# Side-chain changes in a minibinder against coenzyme PQQ synthesis D

## The starting design

The starting design was a 72-residue minibinder, modelled with two helices lying against coenzyme PQQ synthesis D from Desulfatibacillum. All structures and binding effects described here came from computation rather than measurement.

Target sequence: MKSHRKKGRAGASDKKQETALISREEALAVVPMKNRDVVETRLESGDVVLEYPVTVRPFIAGIMKRIGRKAPPVQIKRIQLDALGTATWDMIDGEKSVGRLIKAFAGQYRLHPKEAETSVTQFIRELGKRGLIGLS

Starting binder sequence: SRKKILKKAKKIYKDVKKELKKYKKREGLTDDQAEFELENAEDATIDFLLEELGLEDEADKYVDKFKKFLNQ

Here is the predicted structure of the unmutated complex.
């Protein structure tokens, strides 16, 4: 991973460059852990539904006001995982790295390694963005 | 009317995207935090459209269409 823009050499380090230095190997070594505040429900289909609290930032509250709605301080968000997302979520145990999740997923579903990596890493990123997991 | 509702939603969302860039800088949000706030803004705007157009029961049919419309 490189910074978006190359700058001059002298004293060129900045916050964006430092946050972009994580390598593929470092990303694969990350170990996801489920957030304790997430409530899981299973549908008859076997799909997992995740409910989780999101603090409503003043930015979103302002939008709601413009459309004639009052924002609560906290919203409960809900997301339904499909079969593959459910399987991946069920593998997250706070001990398996992203790399190990990819291998397990590829083996279980007979996927090419690159396809499995793309799917799992995108899914992990989406979970992290929503606060459904922590990364360490 | 339908036209007025669609116009209102698109204007609000367009203004919101501009404001989010300023908000991100002012509040020191990470890229992921800003992306999540944009998703929440999009969701709120789509919910507005579904309710104002009476389409809540058919949401699965229209969510992707409204998402595309708002991001044109």

Binder Val16, Leu20 and Tyr23 in helix 1, with Asn40 and Phe48 in helix 2, covered a nonpolar helical ridge formed by target Phe59, Ile60, Ile63 and Ile67. Around it, acidic binder residues paired with target Arg57, Arg66, Arg69, Lys77, Arg125, Lys129 and Arg130. Each trial altered the best binder so far, called the parent.

## The nonpolar ridge and its borders

Trial 1 changed phenylalanine 48 to tryptophan, where the original ring rested on target Ile67. The variant was a poorer predicted binder. Tryptophan reached both Ile67 and target Arg69, but the pose shifted and binder Glu19 lost its salt bridge to target Arg66. The larger ring may have been difficult to accommodate.

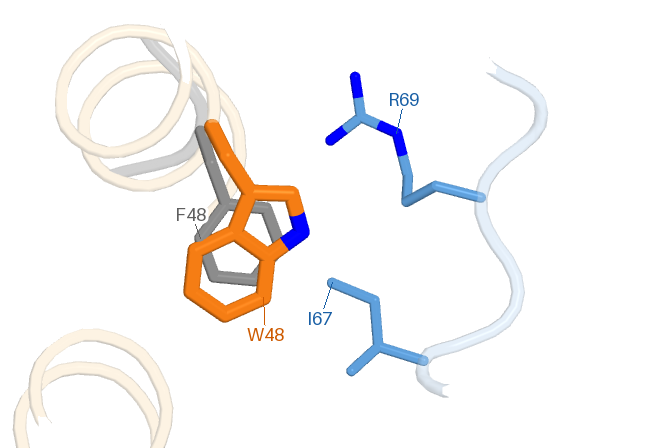
Phenylalanine 48 to tryptophan near target Ile67 and Arg69, with the old side chain gray, the new one orange and target residues blue. In every panel, a dashed line is a polar contact in that particular model; the text counts only contacts that most of the models share.

Trial 2 combined isoleucine 12 to valine with glutamate 37 to serine. Ile12 had grazed target Arg66 and Ile67, while Glu37 lay against target Arg57 in a salt bridge. The modelled interface deteriorated sharply, and no reliable pose emerged. Losing the charge pair was a plausible cause, although neither change was tested alone.

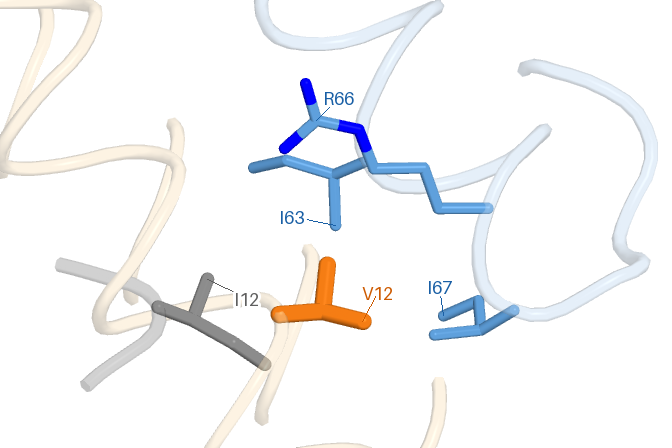
Isoleucine 12 to valine near target Ile63, Arg66 and Ile67.

In trial 3, the change was alanine 44 to valine, at a helix 2 position only lightly touching target Ile67 and Arg69. The modelled interface improved, and this design became the parent. Valine packed against target Met64, probably filling nonpolar space beyond the reach of alanine's methyl group.

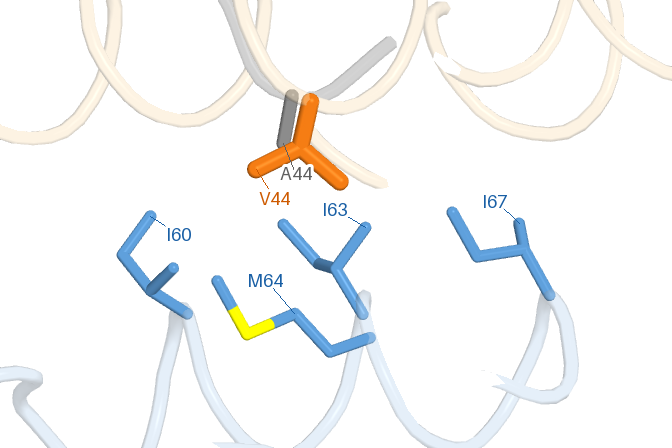
Alanine 44 to valine among target Ile60, Ile63, Met64 and Ile67.

Trial 4 changed glutamate 19 to aspartate, leucine 29 to methionine, glutamate 37 to lysine and valine 44 to serine. The glutamates had paired with target Arg66 and Arg57, respectively, loop residue Leu29 had brushed Arg57, and Val44 had met target Met64. This was a much poorer predicted binder, with no dependable placement. Lysine may have repelled Arg57, and serine offered Met64 little nonpolar surface.

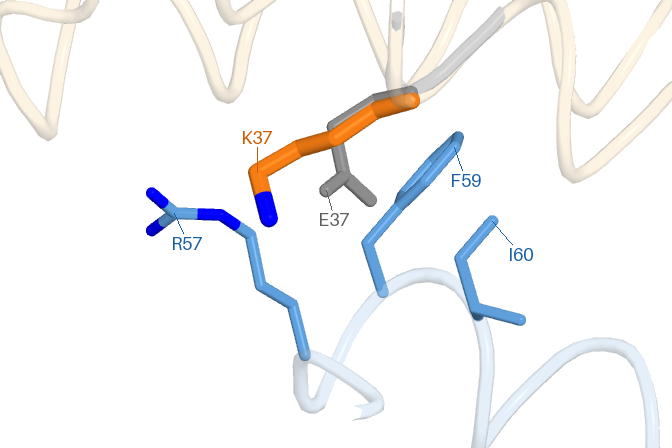
Glutamate 37 to lysine near target Arg57, Phe59 and Ile60.

## The charged contacts of helix 2

Trial 5 changed glutamate 35 to arginine, replacing a side chain that bridged target Arg125 and Lys129. Predicted binding fell steeply. The arginine found no stable partner, the pose moved, and binder Asp32 also lost Arg125. In this parent, a positive charge apparently suited the basic patch poorly.

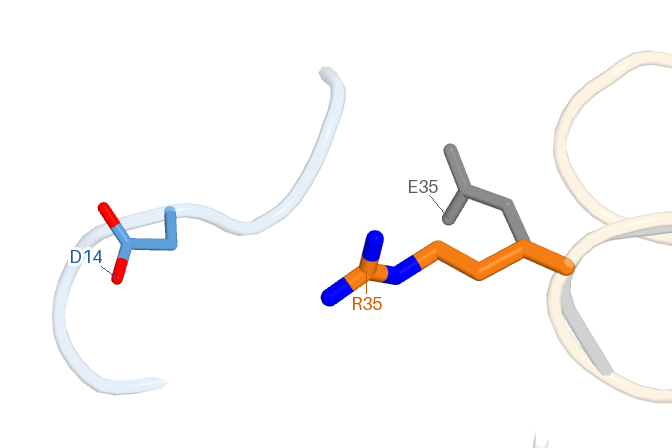
Glutamate 35 to arginine, shown with target Asp14.

Trial 6 joined leucine 20 to phenylalanine, asparagine 40 to aspartate, aspartate 43 to leucine and glutamate 51 to glutamine. Leu20 had contacted target Phe59, and Glu51 had skimmed target Arg69. Asn40 had touched target Ile60 and hydrogen-bonded to target Lys77, which also paired with Asp43. The modelled interface deteriorated greatly. Most contacts persisted and Asp40 formed a salt bridge to Lys77, but Leu43 had no lasting partner. The new charge pair may not have compensated for the old one.

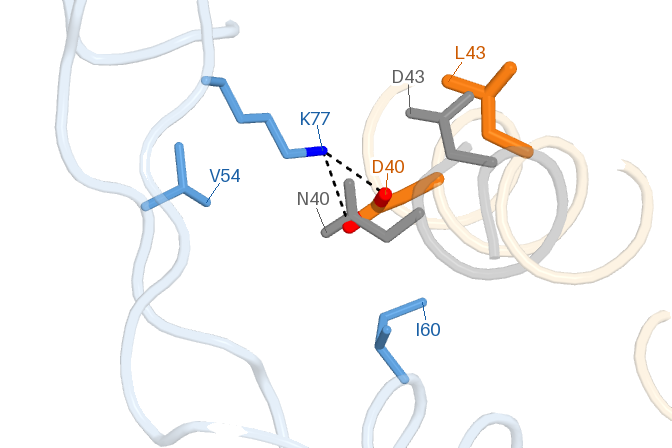
Asparagine 40 to aspartate and aspartate 43 to leucine near target Val54, Ile60 and Lys77.

## The Phe59 region and the Arg69 loop

Trial 7 introduced glutamate 19 to tyrosine, tyrosine 23 to phenylalanine, glutamate 37 to histidine and phenylalanine 48 to alanine. The old residues had engaged target Arg66, Phe59, Arg57 and Ile67, in that order. A far poorer predicted binder resulted, and its position was uncertain. Two salt bridges and the ring covering Ile67 were removed together, so their contributions could not be separated.

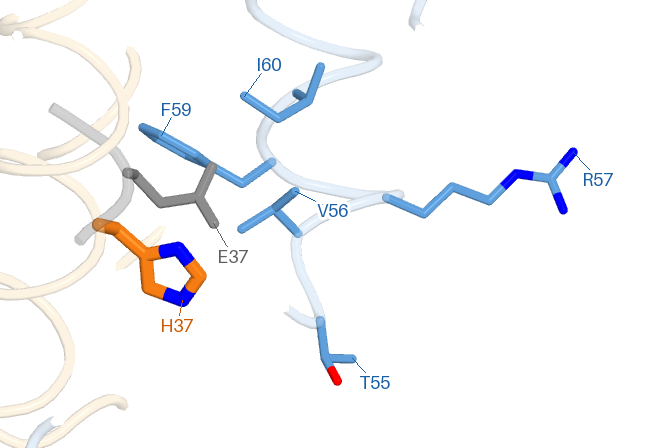
Glutamate 37 to histidine near target Val56, Arg57, Phe59 and Ile60.

Aspartate 47 to tyrosine, in trial 8, replaced a residue in marginal contact with target Arg69. The modelled interface deteriorated markedly. Tyrosine made no persistent contact, and the binder shifted, losing the salt bridges from its Glu19 to target Arg66 and its Glu35 to target Arg125. A small acid probably suited this basic border better than a bulky ring.

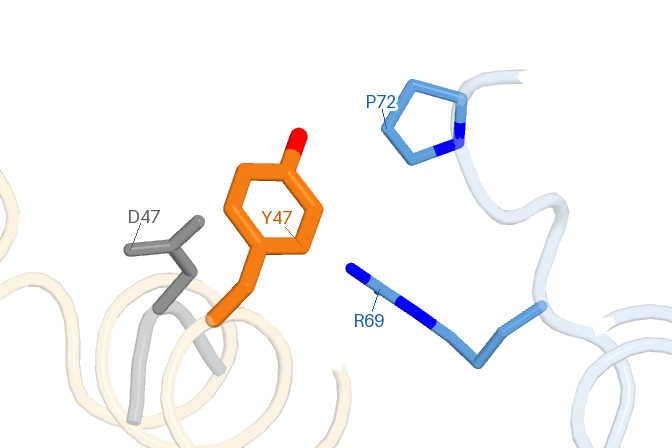
Aspartate 47 to tyrosine near target Arg69 and Pro72.

Trial 9 changed leucine 20 to valine, tyrosine 23 to lysine, valine 44 to leucine and phenylalanine 48 to leucine. The first two had packed against target Phe59, the others against target Met64 and Ile67, respectively. The design was a much poorer predicted binder. Phe59 remained in contact, Leu44 spread to target Val56, Ala71, Pro72 and Gln75, and Leu48 moved onto Met64. The pose shifted and the same salt bridges broke as in trial 8, suggesting that the wider packing came at the expense of alignment.

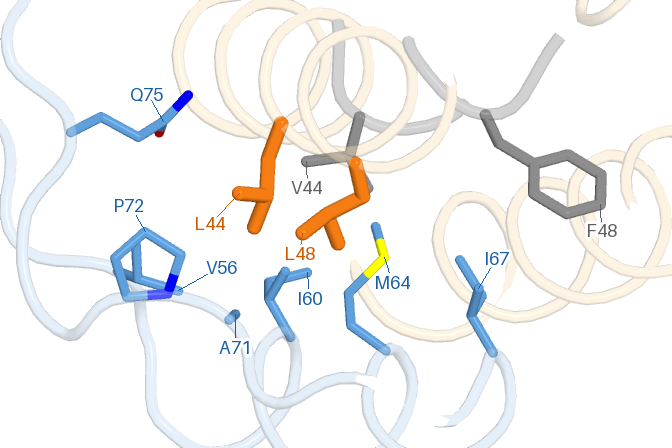
Valine 44 to leucine and phenylalanine 48 to leucine near target Val56, Met64, Ile67, Ala71, Pro72 and Gln75.

Trial 10 comprised glutamate 19 to aspartate, leucine 29 to isoleucine, glutamine 33 to arginine and glutamate 37 to threonine. Glu19 had paired with target Arg66, and Glu37 with target Arg57, which Leu29 and Gln33 also brushed. Predicted binding was far poorer, and the binder could not be placed with confidence. Removing an acid and adding a base near Arg57 was probably unfavorable.

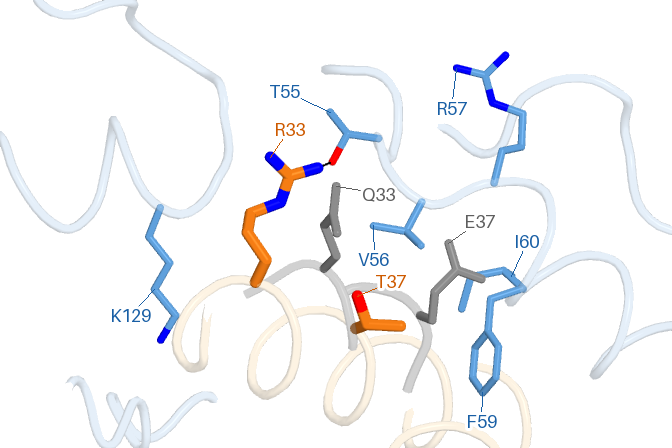
Glutamate 37 to threonine and glutamine 33 to arginine, shown with target Arg57, Phe59, Ile60 and Lys129.

Trial 11 paired tyrosine 23 to arginine with aspartate 43 to leucine, at residues that had packed against target Phe59 and bridged target Lys77, respectively. The modelled interface deteriorated severely, leaving no trustworthy pose. Both changes made the binder more positive against a basic surface, and either could have been responsible.

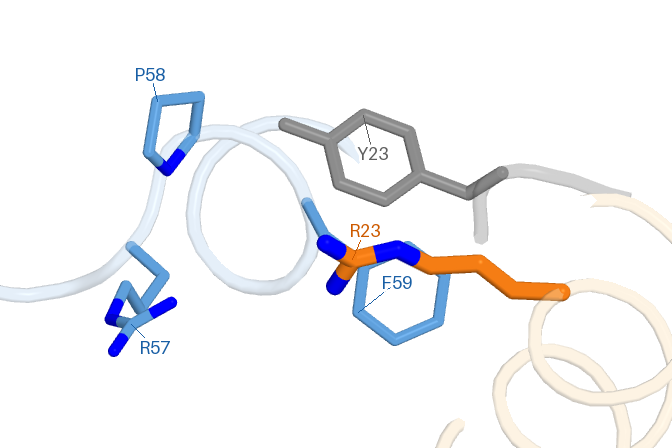
Tyrosine 23 to arginine near target Arg57, Pro58 and Phe59.

## The Arg66 edge and the Lys129 patch

Trial 12 changed glutamate 19 to serine and glutamate 56 to tyrosine. Glu19 had formed a salt bridge with target Arg66, whereas loop residue Glu56 had no regular target contact. The variant was a better predicted binder and became the parent. Ser19 only grazed target Phe59, and Tyr56 remained unengaged. Binder Asp15 now lay against Arg66 and binder Ile12 against target Ile63, although binder Lys11 also approached Arg66. Helix 1 may have settled more favorably, but neither change could be credited alone.

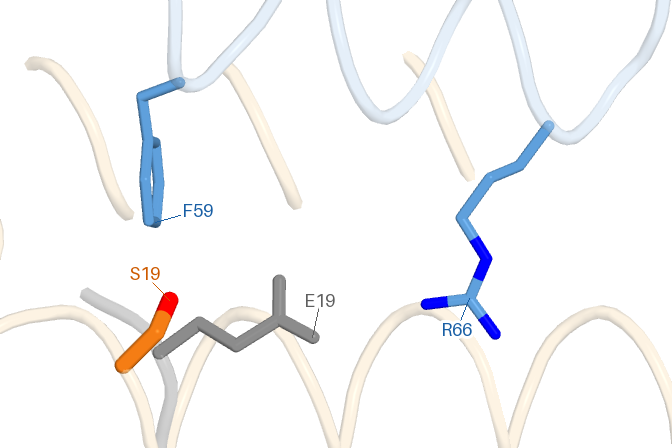
Glutamate 19 to serine near target Phe59 and Arg66.

Trial 13 applied glutamate 35 to arginine to this parent, in which Glu35 still bridged target Arg125 and Lys129. It gave a far poorer predicted binder. Arg35 had no consistent partner, and packing was lost between binder Phe36 and target Val54 and between binder Asp15 and target Arg66. As in trial 5, the charge pairs apparently went unreplaced.

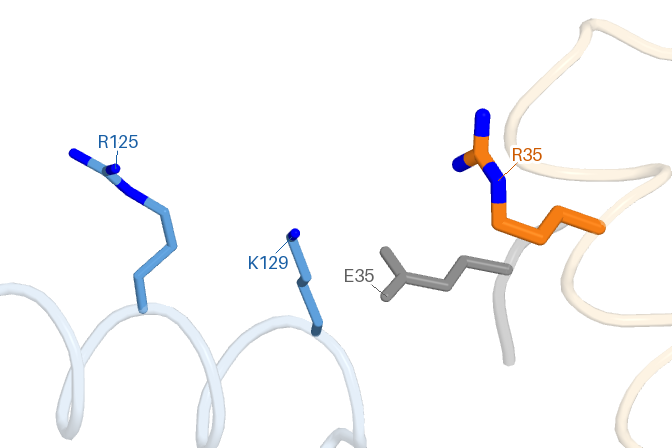
Glutamate 35 to arginine near target Arg125 and Lys129.

## The ridge between the binder helices and its flanks

Trial 14 changed alanine 41 to valine, where alanine had lightly touched target Phe59, Ile60 and Ile63. The modelled interface deteriorated substantially. Valine packed against Phe59, but binder Asp15 and Asp32 no longer packed against target Arg66 and Lys129, respectively. The branched side chain may have lacked room in this parent.

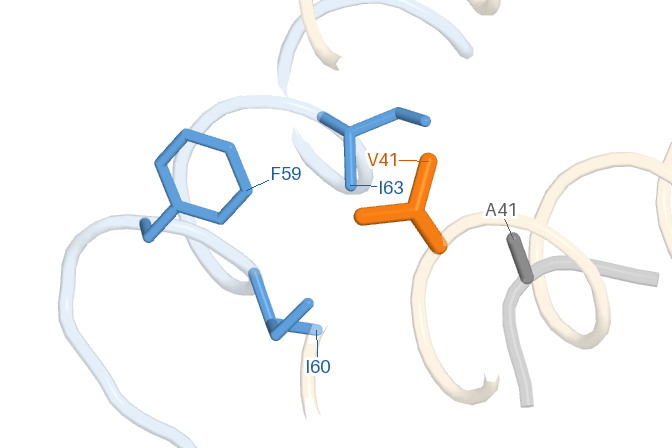
Alanine 41 to valine beside target Phe59, Ile60 and Ile63.

Trial 15 combined alanine 41 to valine, at the same lightly contacting site, with tyrosine 56 to glutamate in the unengaged loop. The result was a much poorer predicted binder. Val41 reached target Phe59 and Ile63, but the same flanking contacts disappeared and binder Ile12 left Ile63. Glu56 found no partner, and crowding around Val41 remained a possible explanation.

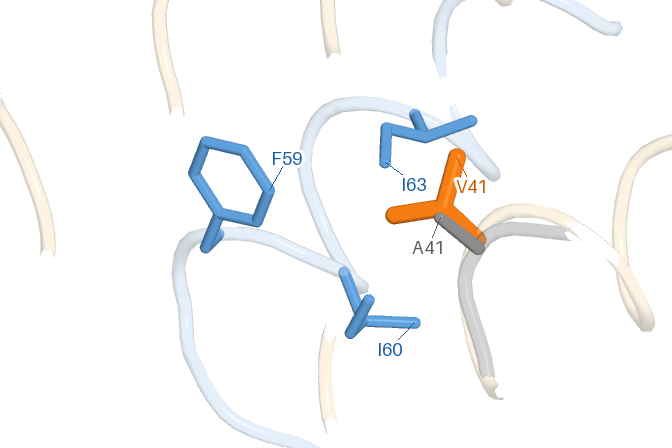
Alanine 41 to valine, shown with target Phe59, Ile60 and Ile63.

In trial 16, isoleucine 12 to tyrosine accompanied leucine 20 to isoleucine. Ile12 had rested on target Ile63 and Arg66, and Leu20 on target Phe59. Predicted binding dropped sharply. Both replacements kept those partners and Tyr12 added target Ile67, while packing of binder Asp15 on Arg66 and binder Phe36 on target Lys77 was lost. These contacts did not clearly explain so large a decline.

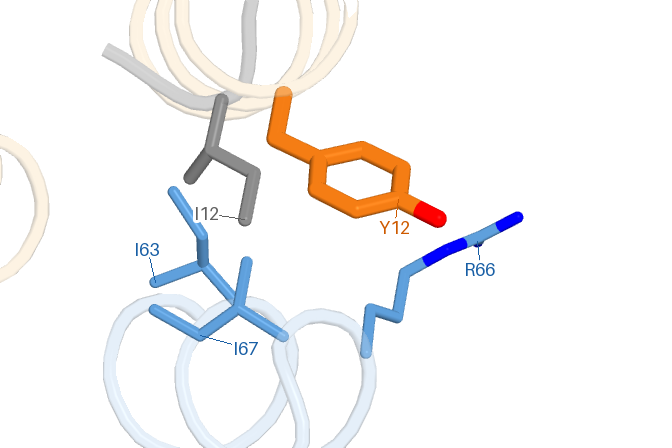
Isoleucine 12 to tyrosine beside target Ile63, Arg66 and Ile67.

Trial 17 changed isoleucine 12 to tyrosine, aspartate 15 to serine, phenylalanine 48 to leucine and glutamate 51 to aspartate. Ile12 had contacted target Ile63 and Arg66, and Phe48 target Ile67, while Asp15 and Glu51 had paired with Arg66 and target Arg69, respectively. The modelled interface deteriorated heavily, with no credible pose. Removing one acid and shortening another may have weakened the hold on both arginines.

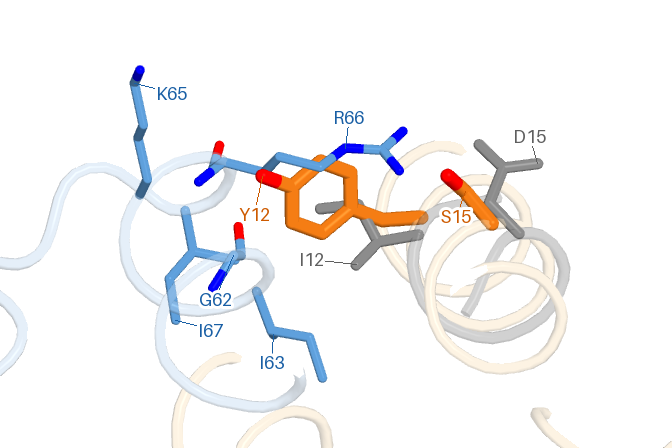
Isoleucine 12 to tyrosine and aspartate 15 to serine near target Ile63, Lys65, Arg66 and Ile67.

Trial 18 combined valine 16 to glycine, glutamate 35 to arginine, phenylalanine 36 to leucine and alanine 41 to valine. Val16 had packed against target Phe59 and Ile63, which Ala41 grazed along with target Ile60. Glu35 had bridged target Arg125 and Lys129, and Phe36 had contacted target Val54, Lys77 and Arg130. The modelled interface improved, and all four changes were kept.

Gly16 scarcely reached Phe59 and Ile63, while Val41 packed against both, suggesting that glycine had made room for it. Arg35 paired with target Glu126, despite lying near Lys129 and Arg130. Leu36 kept only Arg130, and salt bridges formed from binder Glu39 to Lys77 and binder Asp32 to Lys129. The smaller leucine may have allowed this rearrangement. Arg35 and Val41 had each been harmful alone, so their effects appeared to depend on the accompanying changes.

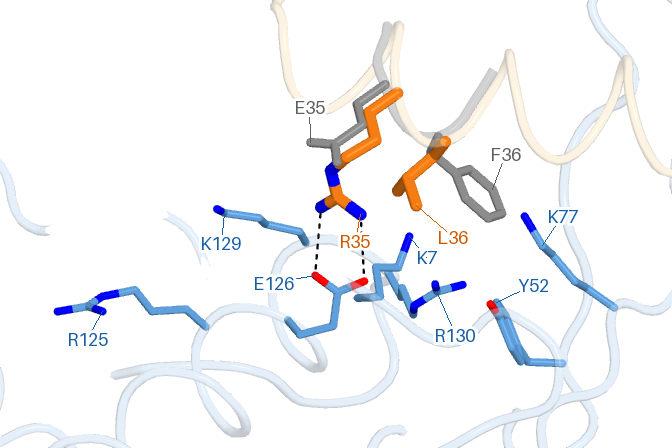
Phenylalanine 36 to leucine and glutamate 35 to arginine near target Lys77, Arg125, Glu126, Lys129 and Arg130.

## The resulting complex

The design from trial 18 was the best overall, a far better predicted binder than the start, with a confidently modelled interface. It carried Val44 from trial 3, Ser19 and Tyr56 from trial 12, and Gly16, Arg35, Leu36 and Val41.

Final binder sequence: SRKKILKKAKKIYKDGKKSLKKYKKREGLTDDQARLELENVEDVTIDFLLEELGLYDEADKYVDKFKKFLNQ

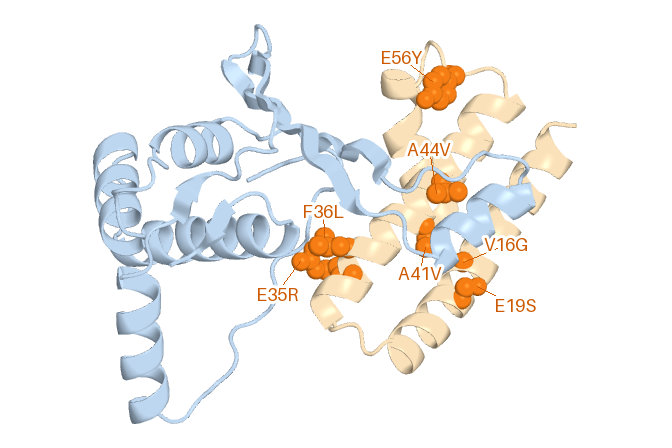
The whole final complex, with the target pale blue, the binder pale orange and side chains that differ from the start as orange spheres.

## What the target wants from a binder

The predictions favored closely fitted nonpolar cover for the target's ridge. Binder Leu20 and Tyr23 lay on Phe59, Val41 on Phe59 and Ile63, Val44 on Met64, and Ile12 and Phe48 on Ile67. Valine at 44 was the only change that helped on its own, whereas valine at 41 was favored only in the combination that included glycine at 16.

Around the ridge, the predictions favored acids facing the target's basic residues: binder Glu37 at Arg57, Glu39 at Lys77 and Arg130, Asp32 at Lys129, and Asp47, Glu51 and Glu52 at Arg69. Binder Asn40 supplied a hydrogen bond to target Lys77 while covering target Ile60. Every variant lacking Glu37 lost a reliable pose, and both lacking Asp43 fared much worse, although neither position was changed alone. The acid at position 19 was dispensable.

The predictions argued against larger rings at binder positions 47 and 48, and against reversing the charge at 35 on its own. Arginine there was favored only in the setting where it reached target Glu126. Added contacts often accompanied a poorer design when existing packing or salt bridges were lost.